Mutating a minibinder against the ribonuclease P protein

The target was the protein component of ribonuclease P from Alphaproteobacteria, part of the enzyme that trims the 5′ ends of precursor tRNAs. The site was a strongly basic surface, with arginines and lysines surrounding hydrophobic patches on a helix and the neighbouring strands.

Target sequence: MAAPDPRVGRLKRRPEFLAVAGTRRKHVAPGLILQVRRHDERQRPAPGEPPIRLGLTASRKVGNAVVRNRARRRLREAARQILTAHAAPGHDFVLVARAATAERPWTELVGDLIAALKRLGLWRDVSKGDASRNEVNGGPNAVTSNGGTGNGSGGGEVGA

Starting binder, 63 residues: SEDEIYDEMYEFIKEYIKSNGSPNYNELFNLLKHKFSGYYDEIDEDDFFDLMIAFVAEIESLQ

Computed backbone of the complex, before any changes:
């Protein structure tokens, strides 16, 4: 099993998914829904934990298992490309698959994620090749509620 | 059929949110399990949870 990207953690439990959904901070795009929750400073990840975390969901309404697995893979890869470089630190994100997720042209799916981050005020401009500038930031317009952790999983990427 | 169940779940959640303004997710999940108990018993609970999350997200986007 390959180690996860140390800069992007995973949401694993239902209370974590519910905390993000409960903020009602989200953006709906044709290929995905992005939900977000700003970390509480008192509940910051333990030392060595990533500054952002990602959860993925693909309900049965999206399609059969093949379609859902494809949607999850595409969302995970889009997140890997975009969140590691551009997402405001100190946030939990959930990507919810939609009917179009599995088949939407790749550049449009990635564009959906970029637009969602920008709309929510969570996009950070990062120059390519400037590793010295990968600093943590709470995001310019994050104003949402806190979340917690618990047991239970929302069917995120862990089950794929 | 699952499509009919999805339509009924969607409408139930829509009415719940209309009546309550925003979801109490633990309450909603329990209400859904009760109302759709036959379906709940036939599928993975995580799949049932994911349906609730997806439907709430879609419904709230239309408000």
């Amino acid at each position: 099993m390959a180690a996860p990207d140390p800069r992007v953690g995973r949401l694993k439990r239902r209370p974590e998914f519910l905390a993000v959904a409960g903020t009602r901070r989200k953006h709906v795009a044709p290929g995905l829904i992005l939900q977000v929750r700003r970390h509480d400073e008192r509940q910051r990840p333990a030392p060595g934990e990533p500054p952002i975390r990602l959860g993925l969901t693909a309900s049965r309404k999206v399609g059969n298992a093949v379609v859902r697995n494809r949607a999850r893979r595409r969302l995970r890869e889009a997140a890997r490309q975009i969140l590691t470089a551009h997402a405001a630190p100190g946030h939990d994100f959930v990507l919810v698959a939609r009917a179009a997720t599995a088949e939407r042209p790749w550049t449009e799916l990635v564009g959906d994620l970029i637009a969602a981050l920008k709309r929510l005020g969570l996009w950070r401009d990062v120059s390519k090749g400037d590793a010295s500038r990968n600093e943590v930031n709470g995001g310019p317009n994050a104003v949402t509620s806190n979340g917690g952790t618990g047991n239970g999983s929302g069917g995120g990427e862990v089950g794929a | 059929s699952e499509d009919e169940i999805y339509d009924e779940m969607y409408e139930f959640i829509k009415e719940y949110i209309k009546s309550n303004g925003s979801p109490n997710y633990n309450e909603l999940f329990n209400l859904l399990k009760h109302k759709f108990s036959g379906y709940y018993d036939e599928i993975d609970e995580d799949d049932f949870f994911d349906l609730m999350i997806a439907f709430v997200a879609e419904i709230e986007s239309l408000q």

Nothing here was measured; every structure and every effect on binding is a prediction.

The starting binder lay on the site mainly through helix 4. Its F49 sat against target R14, F17 and L18, its D50 against target T57 and S59, and its A57 against target I33. Acidic binder residues paired with target R14, R24, K26, R60 and R98. At each step a script mutated the best design so far, called the reference.

1. Y6W, G21Q and L51N lowered computed binding, and the starting design remained the reference. Binder Y6 had lain against target R60 and K61, whereas W6 kept only R60. N51 also let go of target K61, although it retained S59 and hydrogen-bonded to the R60 backbone. Binder position 21 only grazed target R24 either way. Poorer packing around K61 may have mattered, but binder Y10 picked up that residue, so the explanation is incomplete.

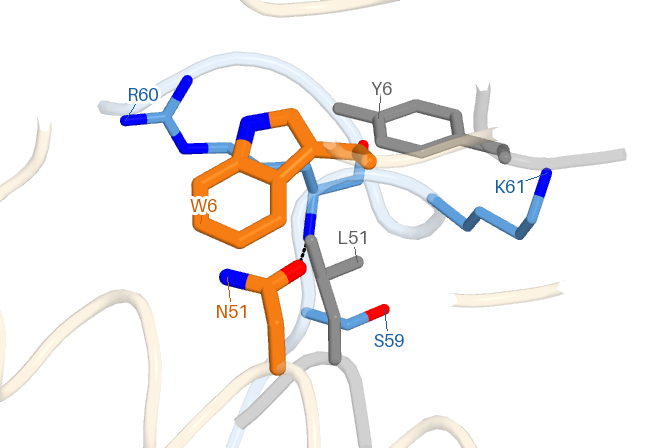
L51N and Y6W beside target S59, R60 and K61, with old side chains gray, new ones orange and target residues blue. Each close-up shows one of several predicted models, with close polar atoms joined by dashes; the text follows the consensus of the predictions, so the two can differ.

2. With D47E and A54L, predicted affinity increased, and this design became the reference. Binder A54 had scarcely reached target S59 and V96, while leucine rested on target V96 and K61, plausibly filling spare room with nonpolar surface. E47 stayed against target R60, exchanging a salt bridge for a hydrogen bond to its backbone. Either of these helix 4 mutations could have supplied the gain.

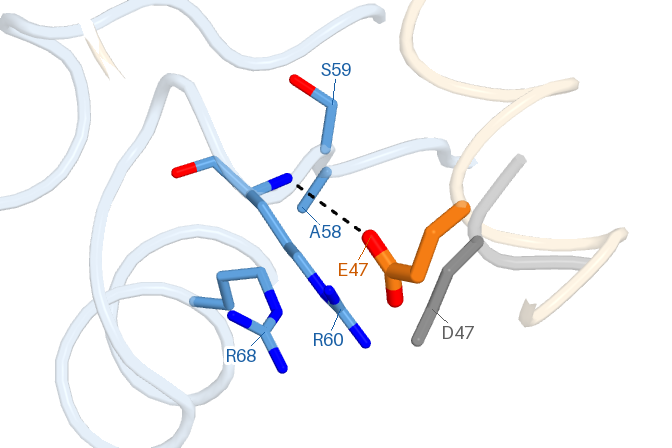
D47E with target A58, S59, R60 and R68.

3. F29Q and L54Q left computed binding about the same and were not kept. In helix 2, Q29 largely gave up the phenylalanine's contact with target R14. Q54 lost target K61 but still covered V96 and added a hydrogen bond to S59. That polar contact may have offset the lost packing.

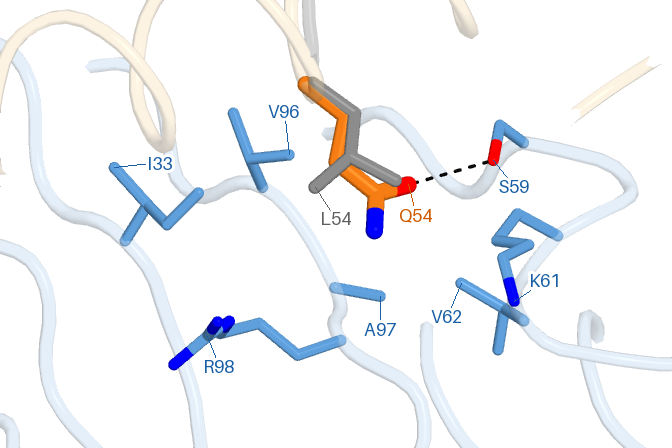
L54Q among target S59, K61, V96 and their neighbours.

4. The variant with L51M and A57W was expected to be a far weaker binder. It could not be placed reliably on the target, so its contacts were unknown. In the reference, binder L51 touched target S59, and A57 sat against target K26 and I33. An indole may simply not fit where a methyl group had been, although the methionine could also have contributed.

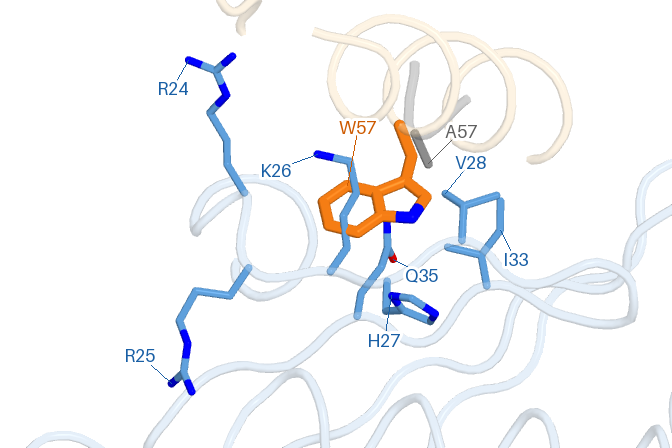
A57W overlaid on the reference pose, near target K26, V28, I33 and Q35.

5. Predicted affinity decreased sharply with E47R, L51K and L54M, and no dependable binding mode emerged. The original binder residues had contacted target S59, R60, K61 and V96. Placing two positive charges beside an arginine and a lysine, while removing a carboxylate, probably caused repulsion. The methionine's share could not be separated out.

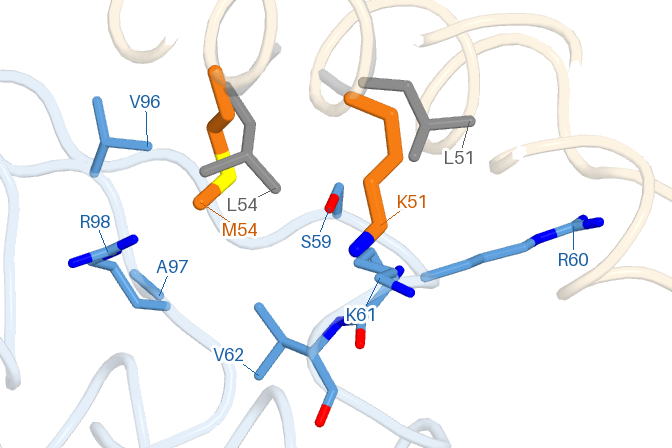
L54M and L51K superimposed on the reference pose, with target S59, R60, K61 and V96.

6. Y25H, D50Q and E58W sent computed binding far down, leaving the arrangement of the complex uncertain. Binder Y25 had covered target L18 and A21, D50 had rested on target T57 and S59, and E58 had paired with target R98. Losing two acids against so basic a surface was a plausible cost, as was the smaller, more polar ring at binder position 25.

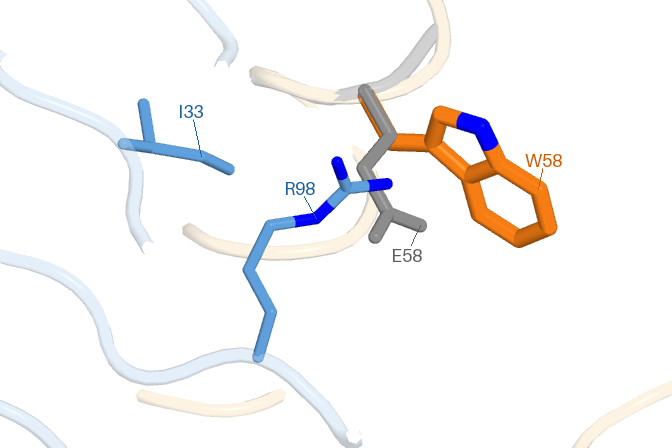
E58W placed on the reference pose beside target I33 and R98.

7. L51E and E58D produced a large decrease in predicted affinity. The model offered no trustworthy placement. Glutamate at binder position 51 may have been costly to desolvate where leucine had met target S59, and the shorter D58 may have fallen short of target R98. Extra negative charge was evidently no guarantee of a better design.

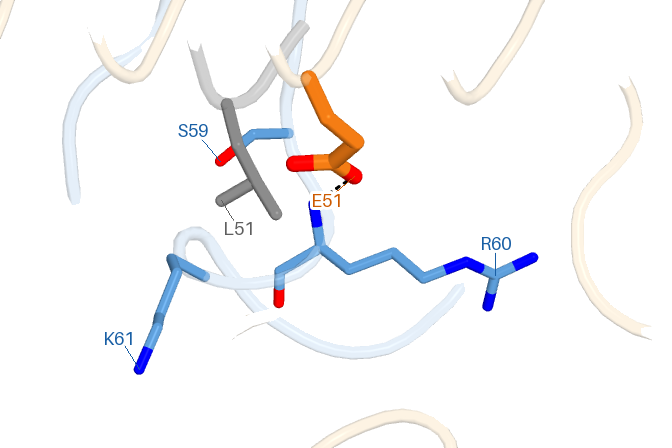
L51E with target S59, R60 and K61.

8. A much weaker binder was expected from I53L, A57F and S61A, for which no convincing complex was found. Binder I53 had only brushed the target, A57 had fitted against target K26 and I33, and S61 against target V28. As in step 4, crowding by a ring at binder position 57 was a reasonable suspect, though it was not tested alone.

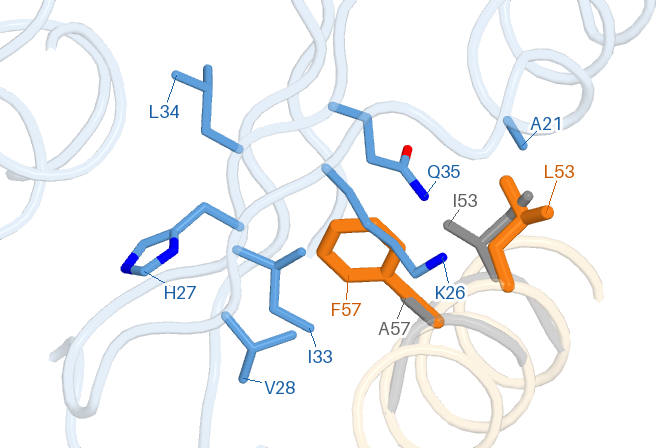
A57F and I53L overlaid on the reference pose, near target A21, K26, V28, I33 and Q35.

9. Computed binding went down steeply with Y6E and E60V, and the binder's position became unclear. Its Y6 had leaned on target R60 and K61, while its E60 had formed salt bridges with target R24 and K26. Valine cannot replace those charge pairs, so the end of helix 4 may have lost an anchor.

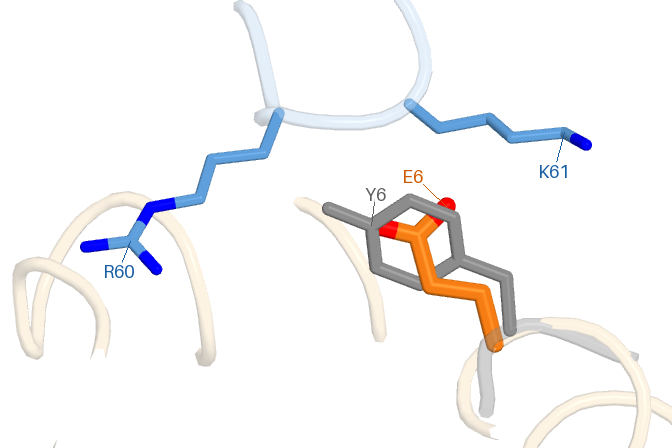
Y6E set on the reference pose next to target R60 and K61.

10. Y6Q and A57S greatly decreased predicted affinity. Q6 retained little of the tyrosine's contact with target R60 and K61. S57 still lay against target K26 and I33 and even gained a hydrogen bond to Q35. These modest changes did not readily explain so large a loss, although burying a hydroxyl can cost more than one hydrogen bond returns.

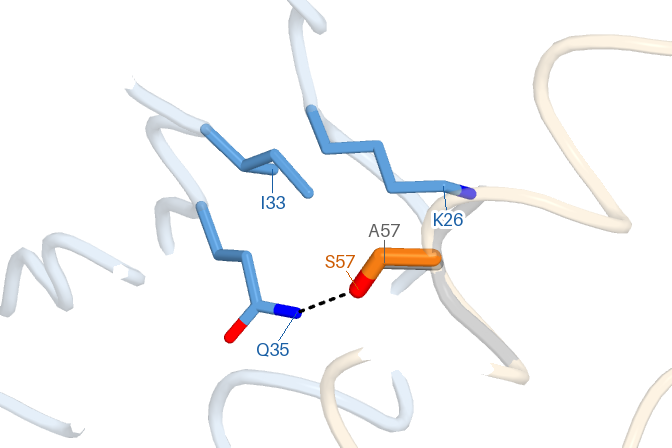
A57S with target K26, I33 and Q35.

11. With D46K, D50P and A57S, the design was expected to be a far weaker binder, and it had no well-defined docking position. K46 reversed the charge that had paired with target R14. Proline replaced the aspartate facing target T57 and S59 and probably distorted helix 4, since it lacks a backbone amide hydrogen. The serine facing target K26 and I33 was a further possible burden.

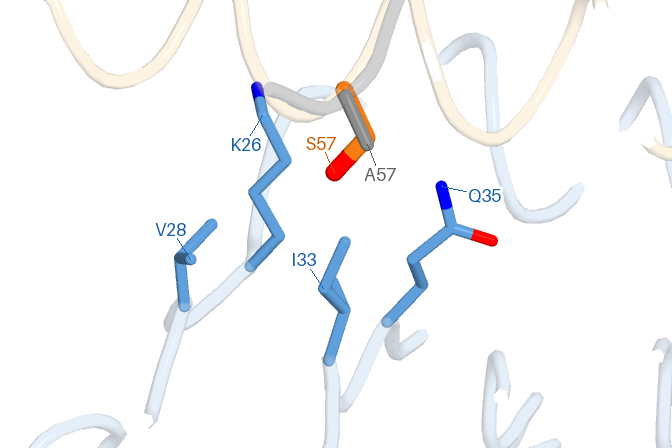
A57S superimposed on the reference pose, among target K26, V28, I33 and Q35.

12. Y25K, E47A and A57S brought a large drop in computed binding, with no reliable structure to inspect. Lysine put a charge where binder Y25 had covered the nonpolar target residues L18 and A21. A47 lacked the long acidic side chain that had lain along target R60. Both looked unfavorable chemically, but the presence of A57S again prevented assigning blame.

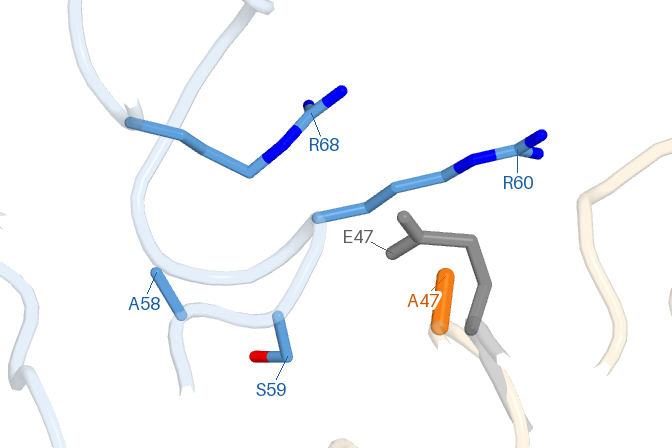
E47A laid on the reference pose beside target A58, S59, R60 and R68.

13. Predicted affinity fell a long way with Y40T, D50H and L54Y. H50 hydrogen-bonded to target T57 and reached F17, but lost the aspartate's contact with S59. Y54 kept target K61 and left V96. Binder position 40 made no lasting contact before or after. The whole binder shifted, suggesting that the larger rings did not fit its earlier seating.

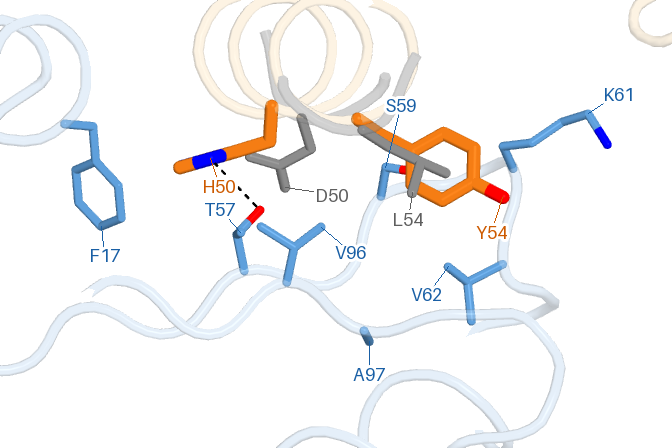
L54Y and D50H with target F17, T57, S59, K61 and V96.

14. Y6E, F29L and A57Q also took computed binding far down, and the new contacts could not be established. Binder Y6 had lain on target R60 and K61, and binder F29 on target R14, so aromatic packing against basic side chains was removed in two places. Glutamine may also have been too large for the alanine's place by target K26 and I33.

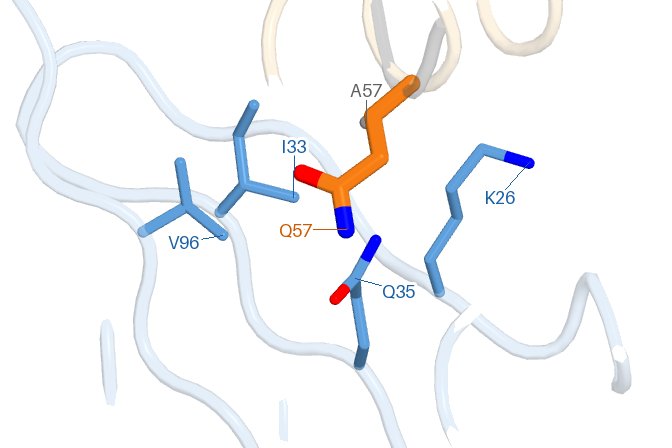
A57Q overlaid on the reference pose, with target K26, I33, Q35 and V96.

15. After Y6D and Y25W, predicted affinity was essentially unchanged, and the step 2 design stayed the reference. D6 replaced aromatic packing with salt bridges to target R60 and K61, while still touching K61. W25 covered target L18 and A21, as tyrosine had, and extended to G22. The added contacts brought no net benefit, perhaps because exposed charge pairs compete with water.

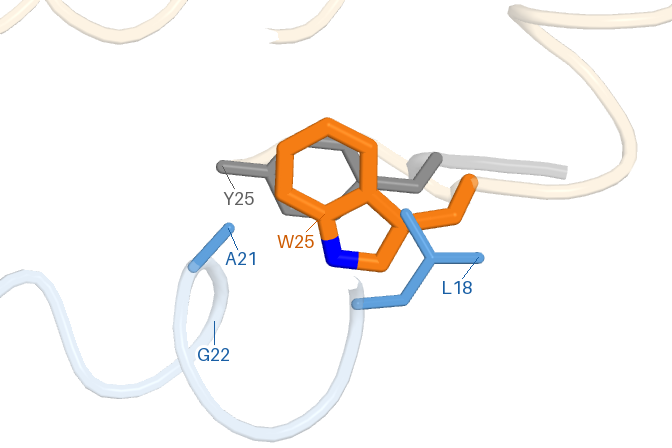
Y25W against target L18, A21 and G22.

16. F49L, L51I and L54F were expected to make a much weaker binder. L49 still touched target R14, F17 and L18, and I51 added target K61 to S59. F54 kept target K61 but moved from V96 to V62. As with tyrosine in step 13, a ring at binder position 54 seemed unable to take leucine's seat on V96. The smaller L49 may also have filled its patch less well.

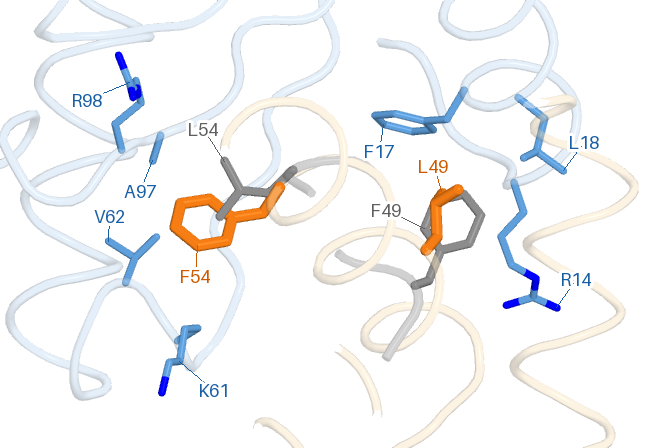
L54F and F49L with target R14, F17, L18, K61 and V62.

17. Computed binding went up with Y6Q, S22P and E45D, and all three entered the reference. P22 rested on target R24, which serine had only skimmed, and may have stiffened the binder's loop. Q6 kept target K61 but not R60, and D45 preserved the salt bridge to target R14. Elsewhere, binder D7 paired with target K61 and binder Y25 hydrogen-bonded to the backbone of target A21, while binder F29 left target R14. No single mutation could be credited, but tolerance of Y6Q here pointed to A57S as the likelier problem in step 10.

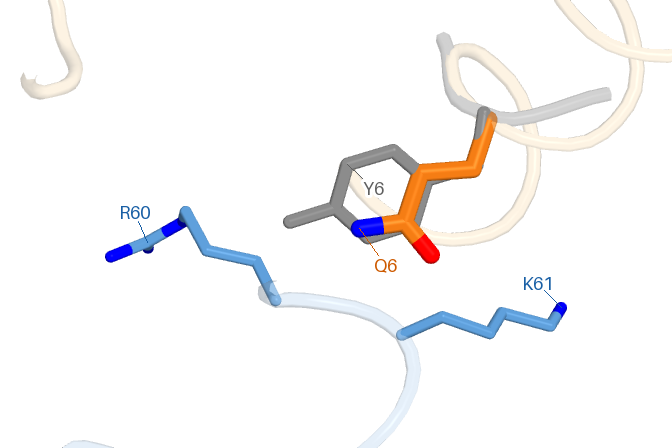
Y6Q beside target R60 and K61.

18. K14R, E27R and S61A decreased predicted affinity relative to the new reference and were discarded. Binder positions 14 and 27 had no persistent target contact in either form, and A61 touched target V28 as serine had. However, salt bridges disappeared from binder D7, D45 and E47 to target K61, R14 and R68, respectively. E27R made the binder less negative, which may have reduced its attraction from a distance.

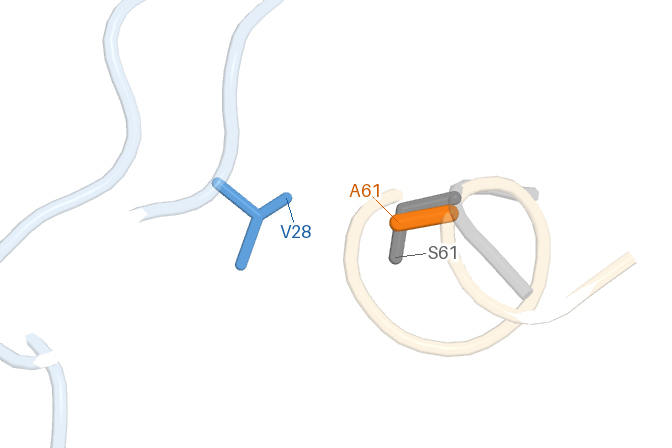
S61A next to target V28.

The best design came from step 17 and carried Y6Q, S22P, E45D, D47E and A54L. It was expected to be a far stronger binder than the starting design, and its interface was modelled with confidence.

Final sequence: SEDEIQDEMYEFIKEYIKSNGPPNYNELFNLLKHKFSGYYDEIDDDEFFDLMILFVAEIESLQ

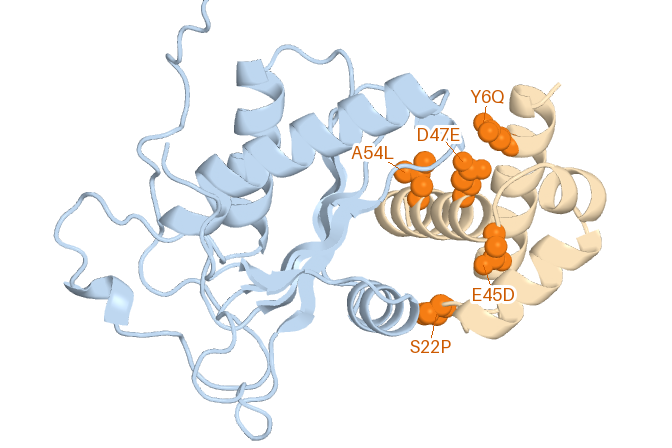
The final complex, with the target pale blue, the binder pale orange and side chains that differ from the start as orange spheres.

The predictions favored a closely fitting helix 4, with binder F49 on target R14 and L18, L51 on target S59 and K61, L54 on target K61 and V96, and a small A57 against target K26 and I33. Binder D50 lay among them, on target T57 and S59. Outside that helix, they favored an aromatic residue at binder position 25 over target L18 and A21, and accepted proline at binder position 22 beside target R24.

Around this core, the preferred design placed acids opposite basic residues: binder E2 and E47 by target R60, D7 by target K61, D45 and D46 by target R14, E58 by target R98, and E60 by target R24 and K26. There was some latitude in the binder, with glutamine or aspartate tolerated at 6, tryptophan at 25, and glutamine at 29 and 54.

The predictions argued against anything larger than alanine at binder position 57, aromatic rings at 54, replacing D50 or L51, proline within helix 4, and added positive charge. Because mutations always came in groups, these preferences remain inferences, best supported where the same pattern recurred.